User: The target is a DUF1905 domain-containing protein from Actinomycetota.

Target sequence: MDRYTVTAEVWLHPGEAGWHFVTLPSQVADQVRARNEGSGKPFGSVPARIELGGSAWSTSLFPDSKRDTYLVPIKAQVRGREGIEDGDEVTLTIVLR

Starting binder: SEEMEELKEQLEEAIDLLEESVEAVAKKLRGDKKALRILNKYSRELFREIRRFERRLERGELTEEETEEFVQEVENFILAMILFLVMQQ

Modelled complex:
Amino acid sequence: MDRYTVTAEVWLHPGEAGWHFVTLPSQVADQVRARNEGSGKPFGSVPARIELGGSAWSTSLFPDSKRDTYLVPIKAQVRGREGIEDGDEVTLTIVLR
Amino acid sequence: SEEMEELKEQLEEAIDLLEESVEAVAKKLRGDKKALRILNKYSRELFREIRRFERRLERGELTEEETEEFVQEVENFILAMILFLVMQQ
């Protein structure tokens, strides 16, 4: 299965850039890792399409090796359209490419 | 079109941020030869892709969808690079 639905809290990465992420639950992260093995993408990133509310966009899942998971970036354009802020709980679908 | 002009502006901004971010990350990785080699390899490859993409864009050879995807590729690289730096700590 290359399609995963996740409900998680949006959080703001500390720093000046204003990056917002959702952290994948461990079971989903394990499946993403197994599928991504040997992909050769820079820094271990995993290409994906994300569906959230009425928005859909292409991005990458970014490894967080210290927590053994992946982060899903939620770009500002999507946050504006969907009314998403730091601390909100969202449901999104991840489609691996 | 108006959408293409917005995408071109987004691309220019992403490239500027990429240049600034590569310099900043390289500075923070000073003394870590392995990490710097990885950074230099991938950043040089991306800059070559950017130059090729810019030539095609100037020739009108690219769709809005292709341009949006490339903007996203540059932005994803920047984030991957920054997170790579964080994982060195």

Reply: All structures and binding outcomes here come from computation, and none has been measured.

User: What does L85F/M87E do?

Reply: It is expected to help, and this variant becomes the working design. Leu85 has no steady contact, whereas Phe85 rests on the target's Phe43. Met87 only grazes target Pro63, Asp64 and Lys66, while Glu87 lies against target His13. Binder Gln88 also gains a hydrogen bond to the backbone of target Ser65. Either substitution could be responsible.

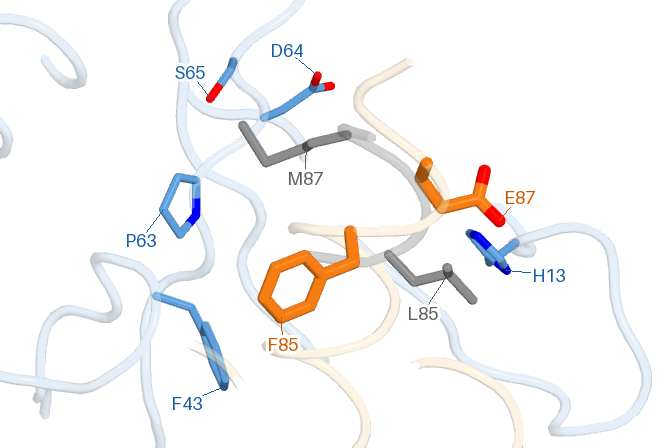
L85F/M87E near target His13, Phe43 and Ser65, with old side chains gray, new ones orange and target residues blue. Throughout, dashed lines are the polar contacts of just the one model drawn; only those that persist from model to model count as bonds in the text.

User: What about F77W/M81E?

Reply: The pair is predicted to impair binding severely and is dropped. Binder Phe77 and Met81 both sit against target Phe43, with Phe77 also covering Pro42, but the variant has no reliable pose. A larger ring, a charge beside this nonpolar patch, or both may be to blame.

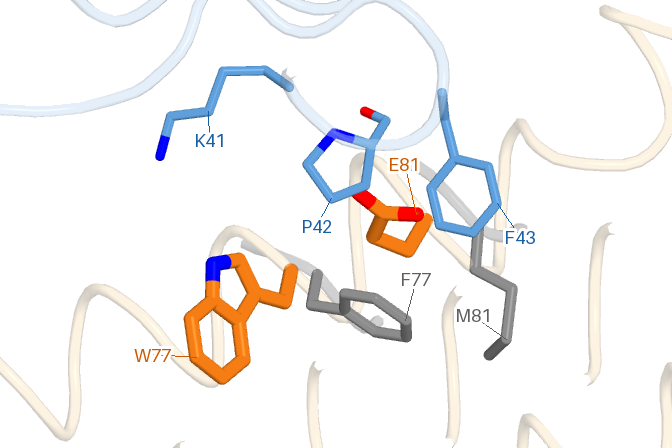
F77W/M81E laid onto the earlier design's pose, beside target Pro42 and Phe43.

User: And F84Y?

Reply: Predicted binding is essentially unchanged, so Phe84 stays. Both rings lean on target Phe43, and the added hydroxyl seems to contribute little.

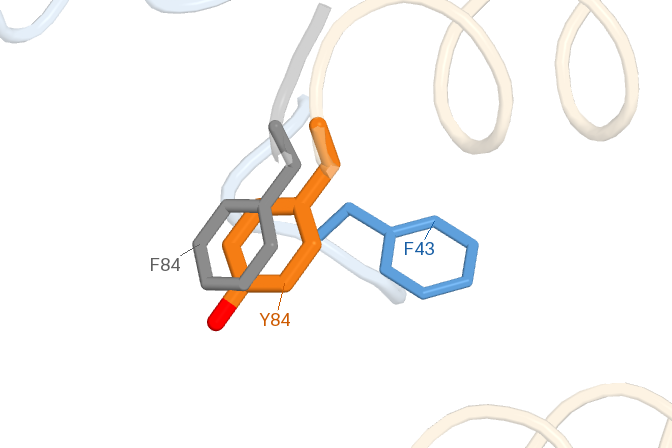
F84Y beside target Phe43.

User: How does L83K/F84I fare?

Reply: It is computed to be about neutral and is not kept. Leu83 packs against target Phe62 and Phe84 against target Phe43, while neither replacement holds a steady contact. The binder adopts a different pose, so this says little about either position in the original arrangement.

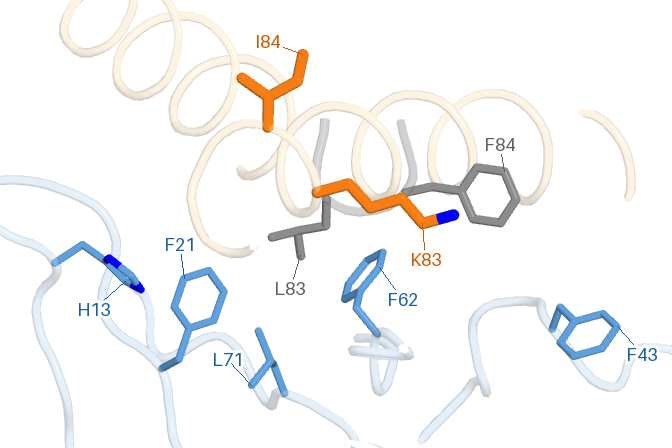
L83K/F84I with target Phe21, Phe43 and Phe62.

User: What happens with V86E?

Reply: This substitution is predicted to improve binding and joins the working design. Val86 has no lasting contact, but the longer, polar Glu86 hydrogen-bonds to target His13, which plausibly explains the gain. Binder Glu87 takes over from Gln88 in bonding to the backbone of target Ser65. Gln88 also leaves target Asp64, and Glu87 comes near it despite their like charges.

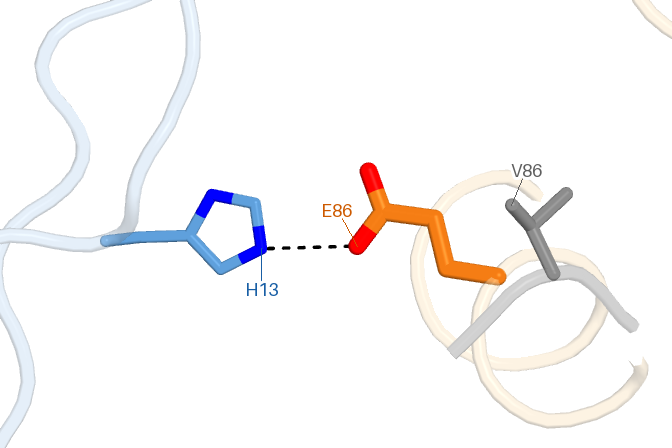
V86E beside target His13.

User: What is the effect of N76D/A80G?

Reply: It is computed to be strongly favorable, and both substitutions carry forward. Asp76 keeps Asn76's contacts with target Thr59, Ser60 and Phe62 and adds hydrogen bonds to the backbone and side chain of Ser60. Gly80 only brushes target Phe43 and Phe62, where Ala80 packs against them. Binder Gln72 now reaches target Ser58, and Leu79 meets target Pro73. Losing the methyl may let the helix settle closer, though the step does not separate the two effects.

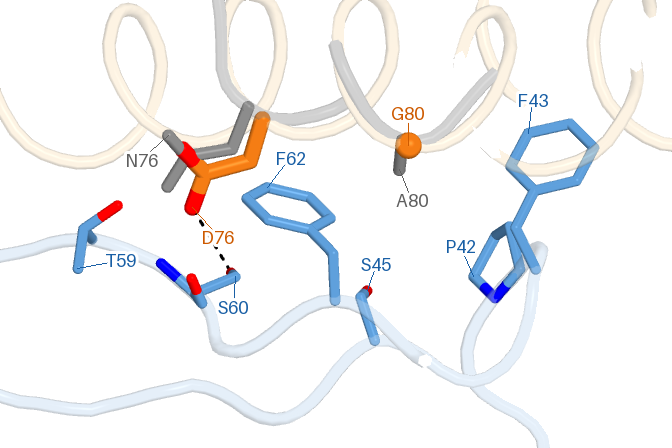
N76D/A80G with target Phe43, Thr59, Ser60 and Phe62.

User: And Y42L/F77V?

Reply: This is expected to hurt badly, so the working design stands. Both original rings cover target Pro42 and Phe43, but the binder's Leu42 reaches only Phe43, and Val77 hardly meets either. Binder Asp76 stops packing against target Ser60 and Phe85 leaves target Phe43, although Gln72 gains a hydrogen bond to target Lys75. The smaller side chains probably leave the patch poorly covered.

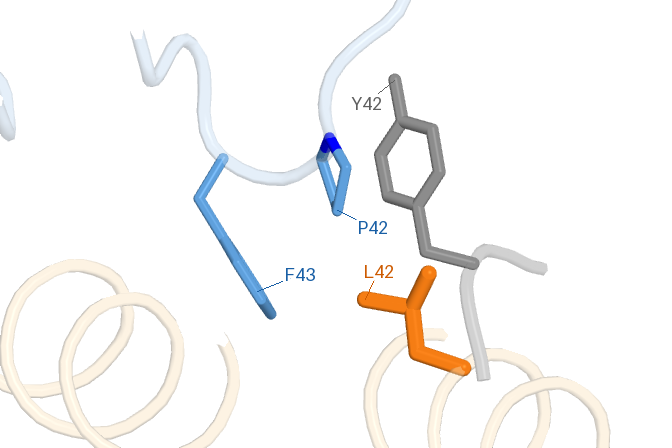
Y42L beside target Pro42 and Phe43.

User: What does F77L do alone?

Reply: It is computed to be highly unfavorable and is rejected. Leu77 keeps target Pro42 but loses Phe43. The binder's Tyr42 also comes off target Pro42, and its Ile82 off target Trp19. Hydrophobicity alone appears insufficient here.

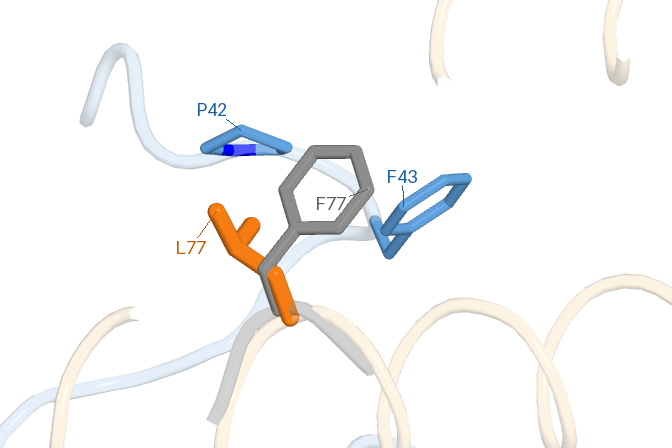
F77L beside target Pro42 and Phe43.

User: How about D76F/G80L?

Reply: The pair is predicted to impair binding greatly and is discarded. No dependable pose emerges, so the new contacts are unknown. Phenylalanine cannot make Asp76's hydrogen bonds to target Ser60, and leucine may crowd target Phe43 and Phe62, which Gly80 just skims.

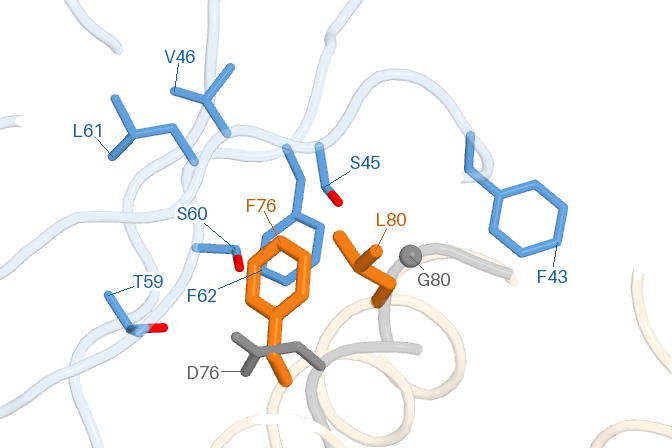
D76F/G80L laid onto the earlier design's pose, near target Phe43, Ser60 and Phe62.

User: What comes of E64D in the binder?

Reply: It is expected to make no real difference, and Glu64 remains. Neither acid at this spot on the binder's third helix has steady contact with the target.

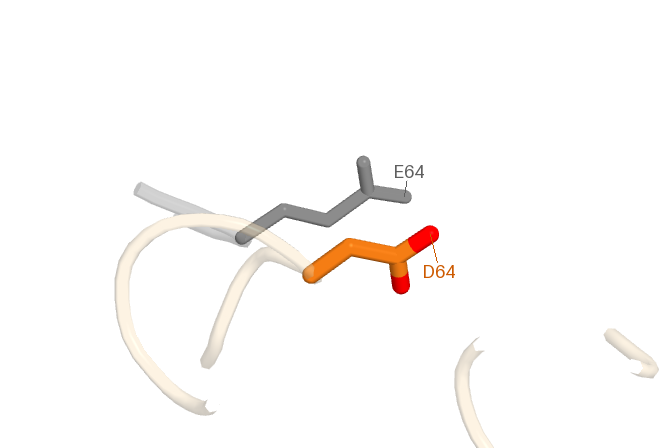
E64D, with no target residue close enough to draw.

User: And F77M?

Reply: It is expected to hurt, so Phe77 is retained. Met77 loses target Pro42 and barely reaches Phe43. A flexible chain seems a poor substitute for a flat ring spanning both.

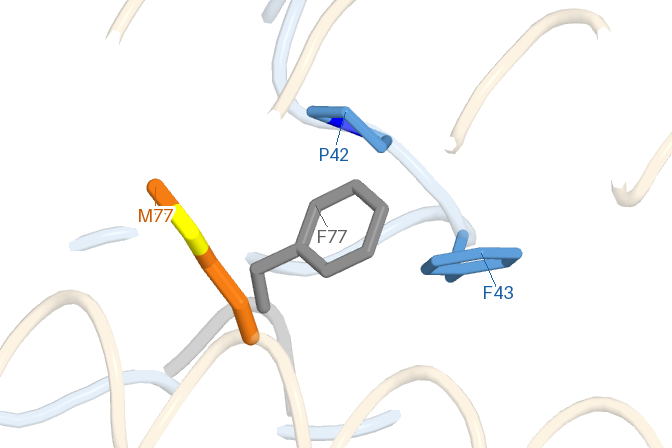
F77M beside target Pro42 and Phe43.

User: What about L83K by itself?

Reply: It is computed to be very unfavorable and is set aside. Leu83 nestles against target Phe21 and Phe62, whereas Lys83 only grazes target His13, Pro63, Asp64 and Leu71. Binder Gln72 gains a hydrogen bond to target Lys75, but the lost nonpolar packing likely matters more. The earlier neutral result with Lys83 involves a different background and pose, which may mask this cost.

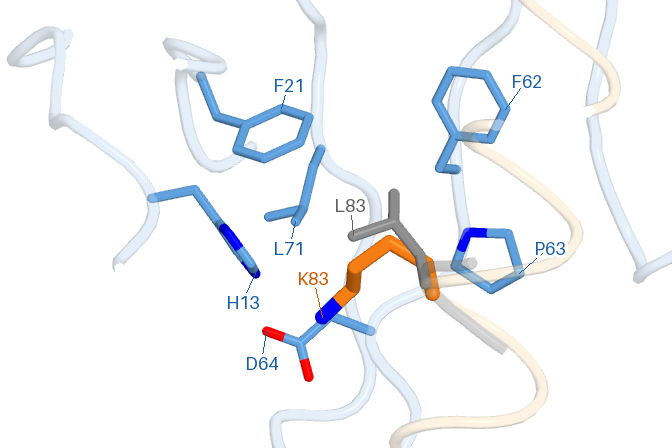
L83K with target Phe21, Phe62 and Pro63.

User: How does D76G/Q89E turn out?

Reply: It is predicted to impair binding sharply and is not adopted. Gly76 gives up both hydrogen bonds to target Ser60, leaving only a faint contact with Phe62, and binder Gln72 loses target Ser58. Gln89 and Glu89 alike just brush target Lys66, so losing Asp76 is the likelier cause, though it is not isolated.

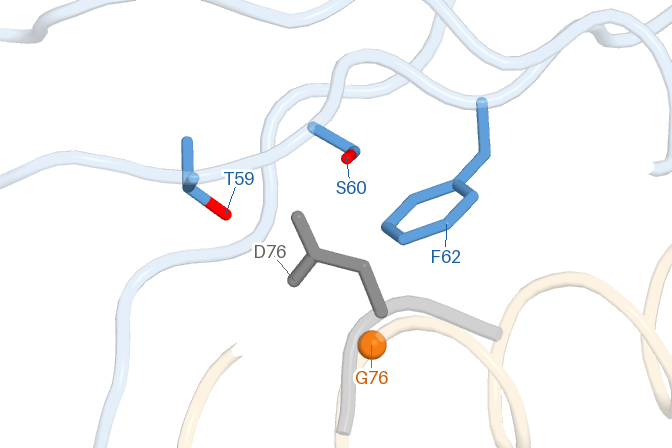
D76G with target Thr59, Ser60 and Phe62.

User: And S43A in the binder?

Reply: The computed outcome is about the same, and Ser43 is kept. Neither serine nor alanine at this position on the binder's second helix engages the target steadily.

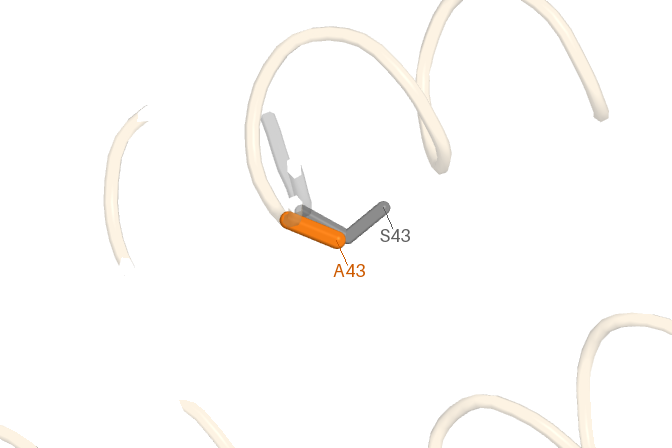
S43A, with no target residue close enough to draw.

User: What does F77I/I82L do?

Reply: It is expected to hurt a great deal and is left out. Ile77 loses target Pro42 and scarcely touches Phe43, and binder Gln72 comes away from target Ser58. Leu82 rests on target Trp19 just as Ile82 does, which points to position 77 as the probable cause.

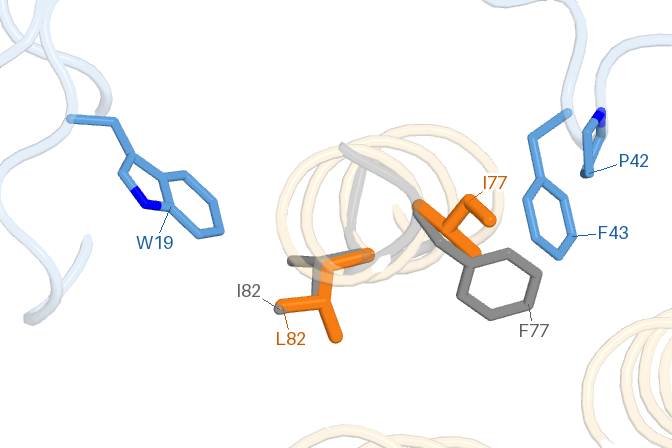
F77I/I82L with target Trp19, Pro42 and Phe43.

User: What about G80I/F84L?

Reply: This step is computed to be strongly unfavorable, leaving the working design as it is. Ile80 packs against target Phe43 and Phe62 more than glycine does, but Leu84 loses Phe84's contact with Phe43. The pose shifts, costing binder Asp76 its packing and backbone hydrogen bond with target Ser60, and Phe77 its contact with target Pro42. Bulk at position 80 may wedge the helix away, though Leu84 could contribute.

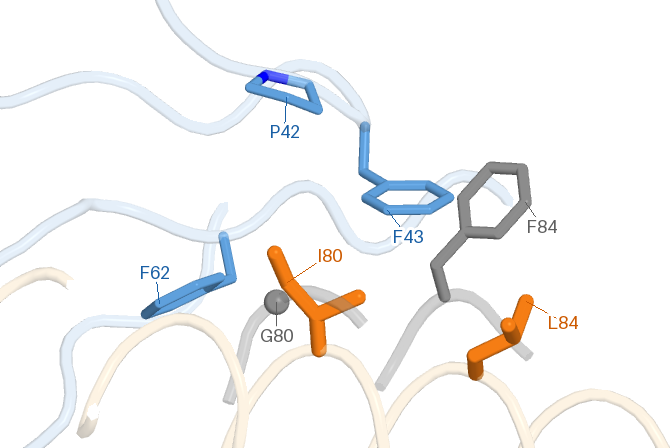
G80I/F84L with target Pro42, Phe43 and Phe62.

User: Which design comes out best overall?

Reply: The one carrying N76D/A80G/L85F/V86E/M87E. It is predicted to bind far better than the starting binder, and its interface is modelled with confidence.

Final sequence: SEEMEELKEQLEEAIDLLEESVEAVAKKLRGDKKALRILNKYSRELFREIRRFERRLERGELTEEETEEFVQEVEDFILGMILFFEEQQ

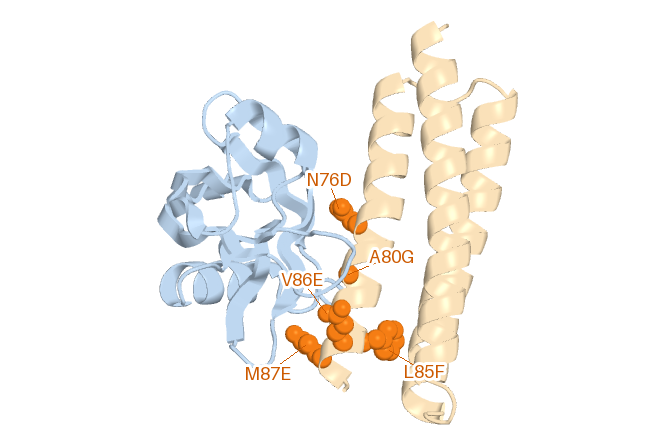
The final complex, with the target pale blue, the binder pale orange and side chains that differ from the start as orange spheres.

User: What does this target want from a binder?

Reply: The predictions favor nonpolar cover for its exposed rings, mostly from the binder's third helix. Binder Phe77 and Tyr42 span target Pro42 and Phe43, and Met81, Phe84 and Phe85 also lie against Phe43, with tyrosine tolerated at 84. Binder Leu79 and Leu83 meet target Phe21 and Phe62, while Leu79 and Ile82 rest on target Trp19.

Around that core, they favor acids with specific partners: binder Asp76 bonding to target Ser60, ideally with tiny Gly80 a turn away, Glu86 to target His13, and Glu87 to target Ser65. Binder Glu69 also forms a salt bridge with target Arg97, though no step tests it.

They disfavor replacing Phe77, where leucine and methionine fare worse alone and valine, isoleucine and tryptophan do so in pairs. They also argue against lysine at 83 in this pose and, on evidence from paired substitutions only, against losing Asp76 or putting a bulky side chain at 80.